# Shaping a nanobody for a Pcc1-like subunit

A phenylalanine sits in a beta strand near the start of the target chain, its flat, oily ring flanked by small, greasy and charged neighbors. The target is the KEOPS complex Pcc1-like subunit from a Euryarchaeota archaeon, and the binder is a 120-residue nanobody. Every structure and binding change here comes from computer prediction, with nothing measured at the bench.

Target sequence: MQKAFLEFHHPRADVIERALKPESAEPMPKTSVRISKDGDRITLDIESQDMNGLRAAINSYLRWIDMTVRITDRIGE

Starting nanobody: QVQLQESGGGLVQAGGSLRLSCAASGSIYRIFLMGWYRQAPGKQRELLASITLYGVKAYADSVKDRFTISRDNAKNTVYLQINSLKPEDTAVYYCNSIIETWSGEEDEYWGQGTQVTVSS

Computed backbone of the complex, before any changes:
């Protein structure tokens, strides 16, 4: 079992978490993701059966987080 | 072309620290993420840490309390501070990045690796 954790801060963490949560609830083969928020801090805990799966999941979520943050920042302008 | 060059490895006593650097150069429009992996002899390459353009960080649980990733976007450089080193941290440390070039092509790149050796 391979484990990783992602962490970032955003002033609109409540919006970011709500956008990310539906995807984290979907079952993924060999991979589980849990999202939590504490104030402005968002944390994702990712587990996968092997390193290739872990890497794929991390890259996918990092891209999705990047897009979600960019959209949220643009709306707040 | 895109190239990644690691530096900062070497021999260190257990309990010591090193700061690894990885500089990206070439036809770079945007670096989406940079990160660090390591591979010990006979082991699979394992993720240590990654960081995105917006500062989103990922850490393997095994190192999250001892390793710190950071980046300098102006220099296209990522750093890995590795503290409280143990002999089991001995490995080749590889830089990895996902980079969009000016042609719009996005691809994954690896450095050549830098050796870290921790003596007891």
């Amino acid at each position: 079992m391979q484990k990783a954790f992602l962490e970032f801060h955003h002033p609109r963490a409540d919006v970011i978490e709500r956008a990310l949560k539906p995807e984290s609830a979907e079952p993924m083969p060999k991979t589980s993701v849990r999202i939590s928020k504490d104030g402005d801090r968002i944390t994702l805990d990712i587990e996968s059966q092997d390193m290739n799966g872990l890497r794929a999941a991390i890259n996918s979520y990092l891209r999705w987080i990047d897009m979600t943050v960019r959209i949220t920042d643009r709306i707040g302008e | 072309q895109v190239q990644l060059q690691e530096s900062g490895g070497g021999l260190v006593q257990a309990g010591g620290s090193l700061r690894l650097s990885c500089a990206a150069s070439g036809s770079i429009y945007r670096i989406f993420l940079m990160g660090w992996y390591r591979q010990a002899p006979g082991k699979q390459r394992e993720l240590l840490a990654s960081i995105t353009l917006y500062g989103v960080k990922a850490y393997a649980d095994s190192v999250k309390d001892r390793f710190t990733i950071s980046r300098d976007n102006a220099k296209n450089t990522v750093y890995l501070q590795i503290n409280s080193l143990k002999p089991e941290d001995t490995a080749v440390y590889y830089c990895n990045s996902i980079i969009e070039t000016w042609s719009g092509e996005e691809d994954e790149y690896w450095g050549q690796g830098t050796q870290v050796t921790v003596s007891s």

That phenylalanine is the target's Phe5. Numbering runs sequentially along each chain and follows no antibody scheme. The starting nanobody has no reliable predicted placement on the target.

## Across the three binding loops

Swap glutamate 108 to tyrosine in the binder's CDR3, and predicted binding weakens. An acid gives way to an aromatic ring, but neither version docks convincingly, so no contact explains the drop.

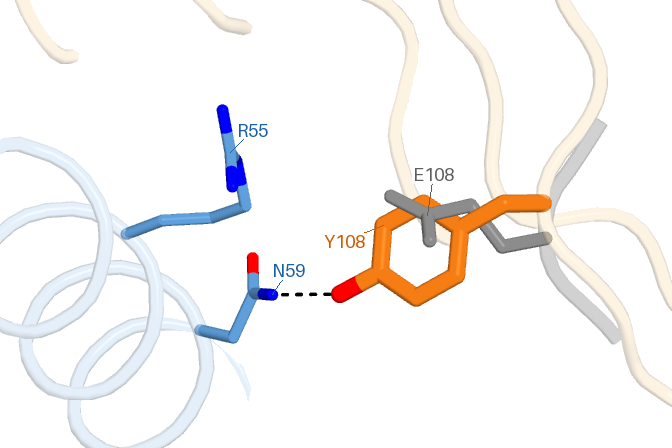
Glutamate 108 to tyrosine with target Arg55 and Asn59, showing the old side chain in gray, the new in orange and target residues in blue. Here and below, any dashes link polar atoms that lie close in one sampled model; a bond that most other predictions lack is treated as absent in the text.

The affinity of the phenylalanine 32 to tryptophan variant probably sinks below that of the starting design. The larger CDR1 ring leaves the nanobody's position just as uncertain.

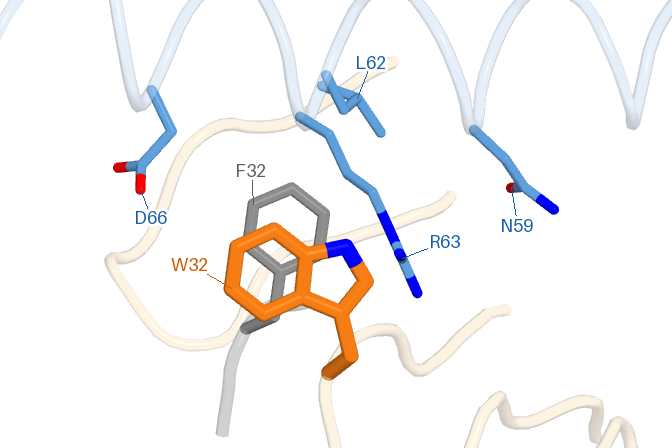
Phenylalanine 32 to tryptophan with target Asn59, Leu62, Arg63 and Asp66.

Glutamate 106 to aspartate brings a predicted loss of affinity. This CDR3 substitution keeps the charge and shortens its reach, again without a dependable complex to interpret.

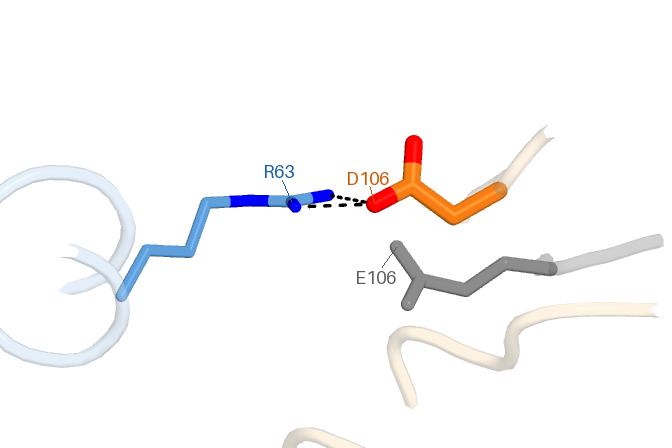
Glutamate 106 to aspartate with target Arg63.

Change tyrosine 54 to glutamine and tyrosine 59 to proline, and the model expects a weaker binder. CDR2 loses two rings, and proline removes a backbone hydrogen-bond donor, but with no settled pose the cause stays open.

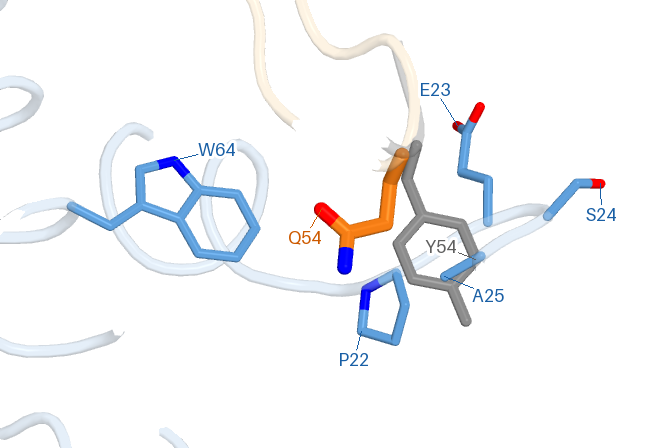
Tyrosine 54 to glutamine in an overlay, with target Pro22, Glu23 and Trp64.

With phenylalanine 32 to asparagine, alanine 58 to aspartate and isoleucine 98 to glutamate, affinity probably falls. Each loop trades a nonpolar residue for a polar or acidic one, and no clear interface emerges.

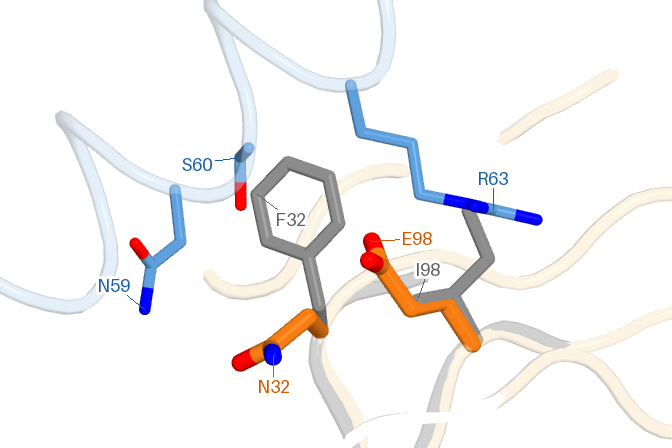
Phenylalanine 32 to asparagine and isoleucine 98 to glutamate in an overlay, with target Asn59, Ser60 and Arg63.

Glycine 55 to histidine, valine 56 to tryptophan and alanine 58 to glutamine together register as a predicted affinity loss. All three add bulk to CDR2 without settling the pose. The starting sequence remains the best design so far.

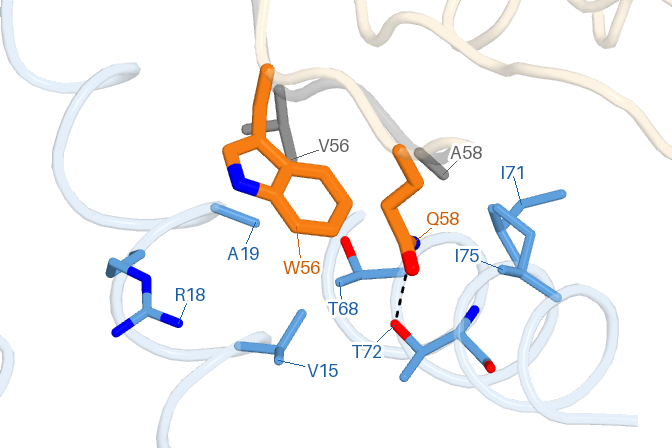
Valine 56 to tryptophan and alanine 58 to glutamine in an overlay, with target Arg18, Ala19 and Ile71.

## CDR2 and the target's first strand

Swap tyrosine 59 to lysine, and the nanobody ends up a stronger predicted binder. A credible pose now appears, in which the binder's Lys59 forms a backbone-to-backbone hydrogen bond with target Phe5 and packs against that residue.

Such bonds are how neighboring beta strands pair. Tyrosine has the same backbone atoms, so the difference presumably lies in the side chain: a slim, flexible lysine may fit beside Phe5 where a rigid ring does not. Lys59 is carried forward.

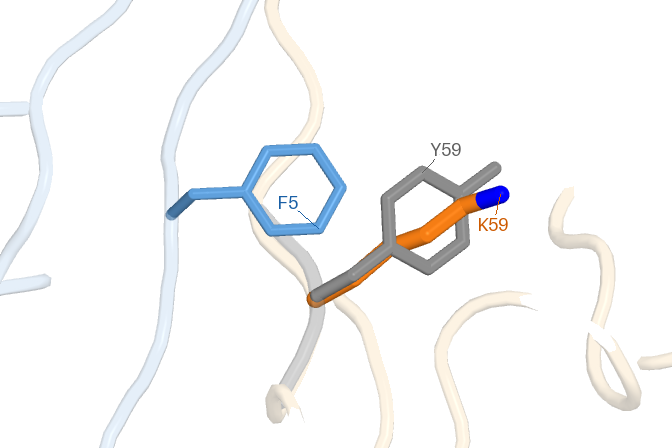
Tyrosine 59 to lysine with target Phe5.

The variant combining leucine 33 to tryptophan and alanine 58 to methionine probably drops far below the best design so far in affinity. Beforehand, the binder's Leu33 in CDR1 rests on target Leu62, and its Ala58 on target Leu6. Afterward, the pose is no longer reliable. Crowding is a plausible cause, though either enlarged side chain could be responsible.

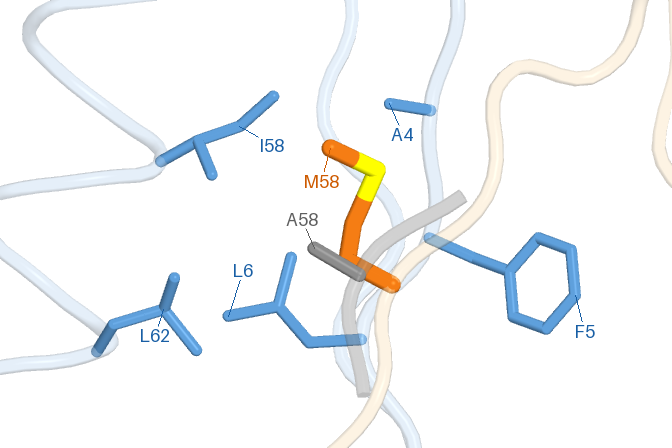
Alanine 58 to methionine in an overlay, with target Phe5, Leu6, Ile58 and Leu62.

Alanine 58 to valine with lysine 59 to arginine brings a predicted affinity gain. Where alanine reaches only target Leu6, valine also meets target Ile58 and Leu62, bridging the strand and a helix. Arginine keeps lysine's backbone bond and packing with Phe5, while the binder's framework Lys64 loses its contact with that residue.

Fuller hydrophobic packing by valine is an appealing explanation, but the two substitutions are not tested apart. Both join the best design so far.

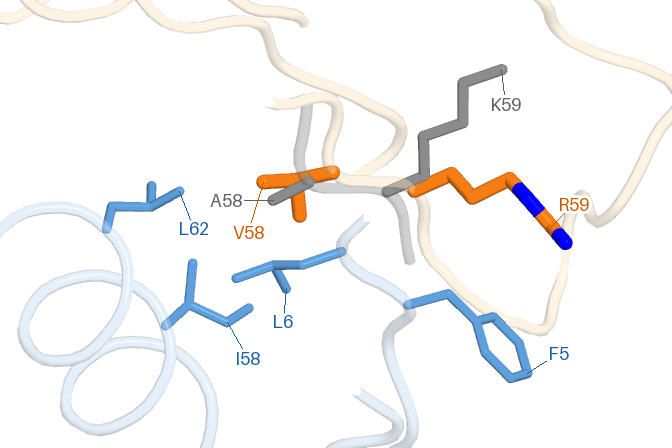
Alanine 58 to valine and lysine 59 to arginine with target Phe5, Leu6, Ile58 and Leu62.

Change glycine 55 to tyrosine and valine 58 to lysine, and predicted binding becomes much weaker. The binder's Gly55 only brushes target Glu7 and Phe8, while its Val58 sits among three aliphatic residues. The variant has no dependable pose. Burying a charge in valine's place would be costly, although the new ring at 55 may also interfere.

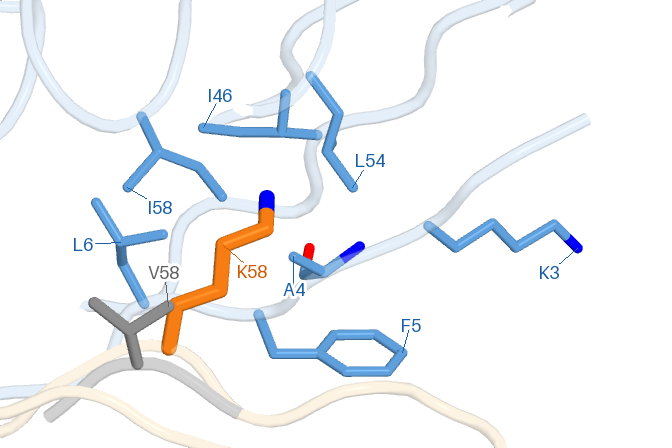
Valine 58 to lysine in an overlay, with target Leu6, Ile46, Leu54 and Ile58.

On its own, valine 58 to tryptophan probably sends affinity far below the best design so far. The contacts with target Leu6, Ile58 and Leu62 give way to an uncertain pose. Tryptophan is hydrophobic too, so this suggests a space with a size limit.

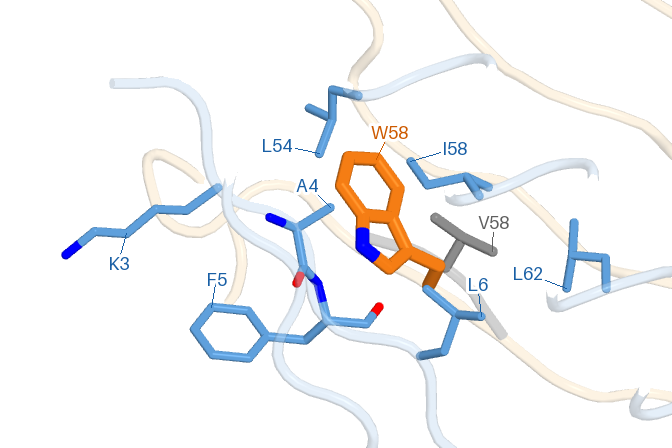
Valine 58 to tryptophan in an overlay, with target Leu6, Ile58 and Leu62.

Arginine 59 to isoleucine causes a large predicted loss. Arginine's backbone bond and packing with target Phe5 disappear along with the defined pose. Isoleucine generally suits beta strands, so this position seems to need something more, perhaps length, flexibility or positive charge.

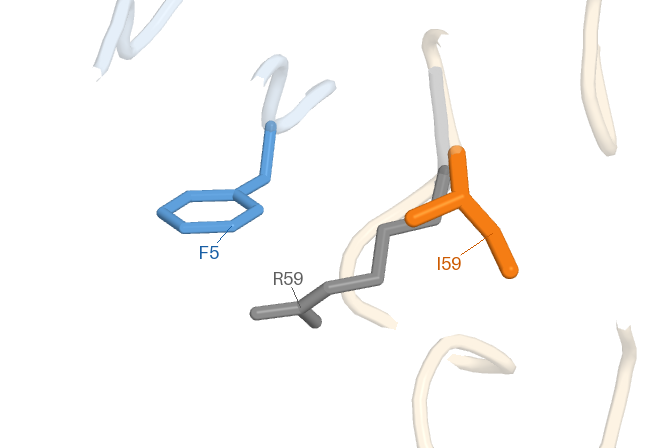
Arginine 59 to isoleucine with target Phe5.

## CDR1 at the helix, CDR2 at the strand

Swap arginine 30 to aspartate, phenylalanine 32 to arginine and arginine 59 to phenylalanine, and the expected result is a far weaker binder. The binder's Arg30 lies close to target Arg70, so reversing its charge looks sensible in isolation.

However, the variant also removes the Phe32 ring that lies against target Leu62, Arg63 and Asp66, and replaces the arginine paired with Phe5. No trustworthy pose survives, and the effect of the charge reversal cannot be separated out.

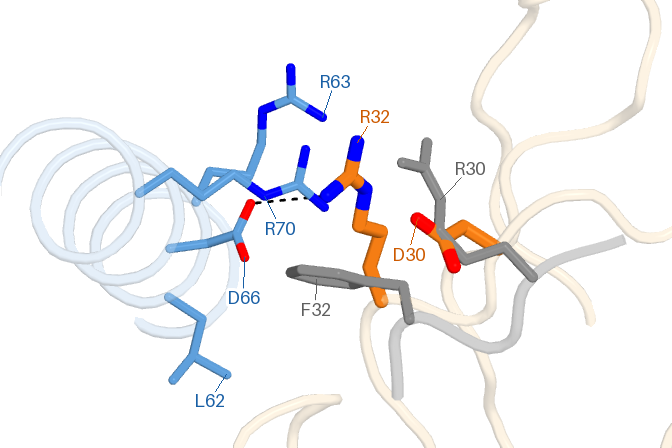
Arginine 30 to aspartate and phenylalanine 32 to arginine with target Leu62, Arg63, Asp66 and Arg70.

The lysine 57 to leucine variant's affinity probably rises above the best design so far. This CDR2 position keeps its backbone hydrogen bond with target Glu7, and leucine now packs against that residue as well. Elsewhere on the binder, Arg59 gains a salt bridge to Glu7 and Lys64 returns to Phe5.

Removing a lysine beside an acid might seem unhelpful, but this one's contact is through its backbone. Leucine may leave Glu7 better placed to pair with the arginine. Leu57 stays.

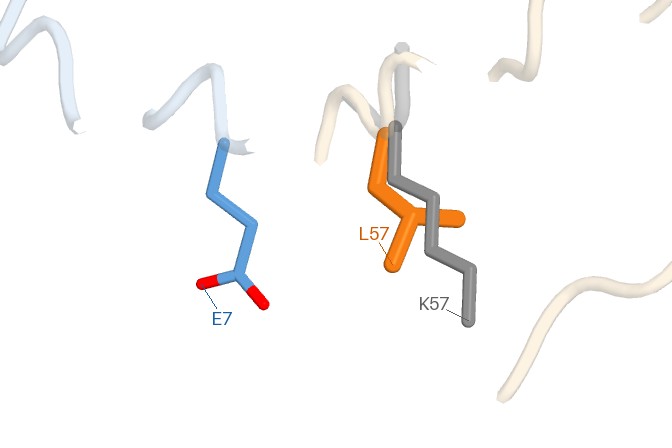
Lysine 57 to leucine with target Glu7.

Arginine 59 to tyrosine, which restores the starting residue, brings a steep predicted loss. Arginine supplies a backbone bond to target Phe5 and the salt bridge to Glu7, whereas the tyrosine variant has no reliable placement. Even with valine and leucine just before it, a neutral ring appears unsuitable here.

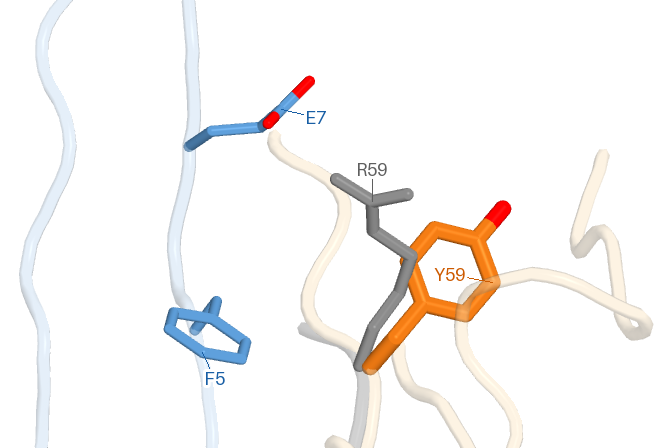
Arginine 59 to tyrosine in an overlay, with target Phe5 and Glu7.

Revert both leucine 57 to lysine and arginine 59 to tyrosine, and modelled binding is again much weaker than in the best design so far. The pairing with target Phe5 and Glu7 is no longer resolved. Tyrosine alone is enough for a large drop, and a positive charge at binder position 57 apparently cannot stand in for one at 59.

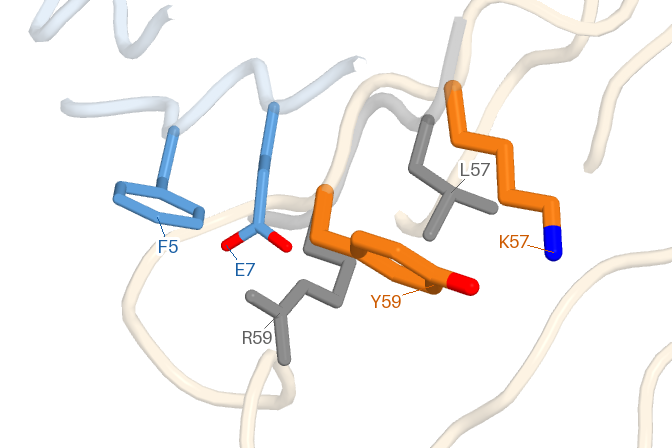
Leucine 57 to lysine and arginine 59 to tyrosine with target Phe5 and Glu7.

## CDR2 and CDR3 along the helix

With tyrosine 54 to methionine, isoleucine 98 to glutamine and threonine 101 to glycine, affinity probably climbs far above the best design so far. In CDR2, Tyr54 packs against target Asp66 and Arg70, while methionine only grazes Asp66. In CDR3, position 98 trades a faint touch on target Arg63 for equally faint ones on Arg55 and Asn59. The binder's Gly101 just reaches Arg63, where threonine has no lasting contact.

The binder's Arg30 is also no longer close to target Arg70, and its Leu57 stops packing on Glu7. Less charge repulsion or a freer CDR3 could help, but these light contacts do not explain so large a gain, and no single substitution can take the credit. All three are kept.

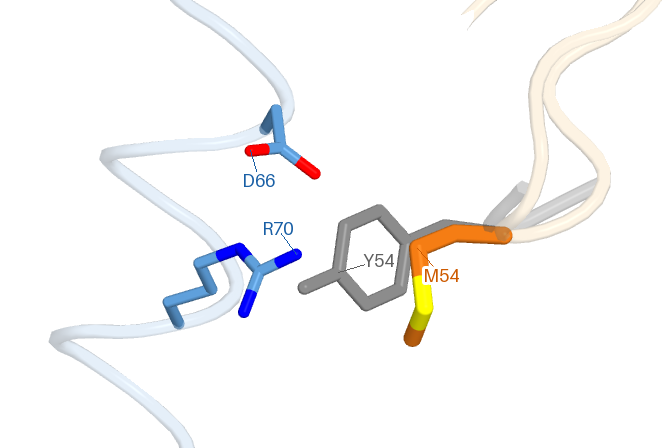
Tyrosine 54 to methionine with target Asp66 and Arg70.

## The whole interface

This last variant is the best overall, with a confidently modelled interface and much stronger predicted binding than the start. It carries Met54, Leu57, Val58, Arg59, Gln98 and Gly101.

Final nanobody: QVQLQESGGGLVQAGGSLRLSCAASGSIYRIFLMGWYRQAPGKQRELLASITLMGVLVRADSVKDRFTISRDNAKNTVYLQINSLKPEDTAVYYCNSQIEGWSGEEDEYWGQGTQVTVSS

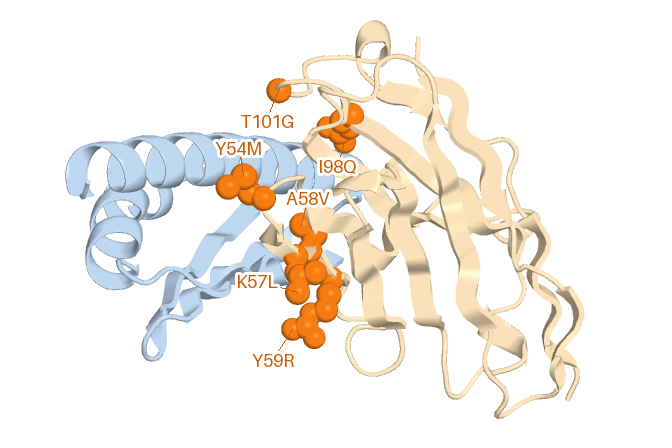
The final complex, with the target in pale blue, the binder in pale orange and side chains that differ from the start as orange spheres.

The predictions favor a binder that pairs with the target's first strand. Binder Leu57, Arg59 and Asp61 make backbone hydrogen bonds to target Glu7, Phe5 and Lys3 respectively, and binder Asp61 and Lys64 pack on Phe5. Position 59 does best with a long, flexible, positive side chain, and arginine can also bridge to Glu7. At 57, leucine is preferred to lysine.

Between strand and helix, they favor a compact hydrophobic residue at binder position 58, where valine meets target Leu6, Ile58 and Leu62. Binder Phe32, Leu33, Thr52 and Val56 also gather around Leu62. Further along the helical face, target Arg55 takes a salt bridge from binder Glu108 and a hydrogen bond from Tyr37, while binder Trp102 rests on target Asn59 and binder Leu47 on target Met51.

The clearest things to avoid, by these predictions, are tyrosine or isoleucine at binder position 59 and tryptophan at 58. Proline or phenylalanine at 59, long or charged residues at 58 and extra bulk at 33 or 55 are also suspect, though they appear only alongside other substitutions.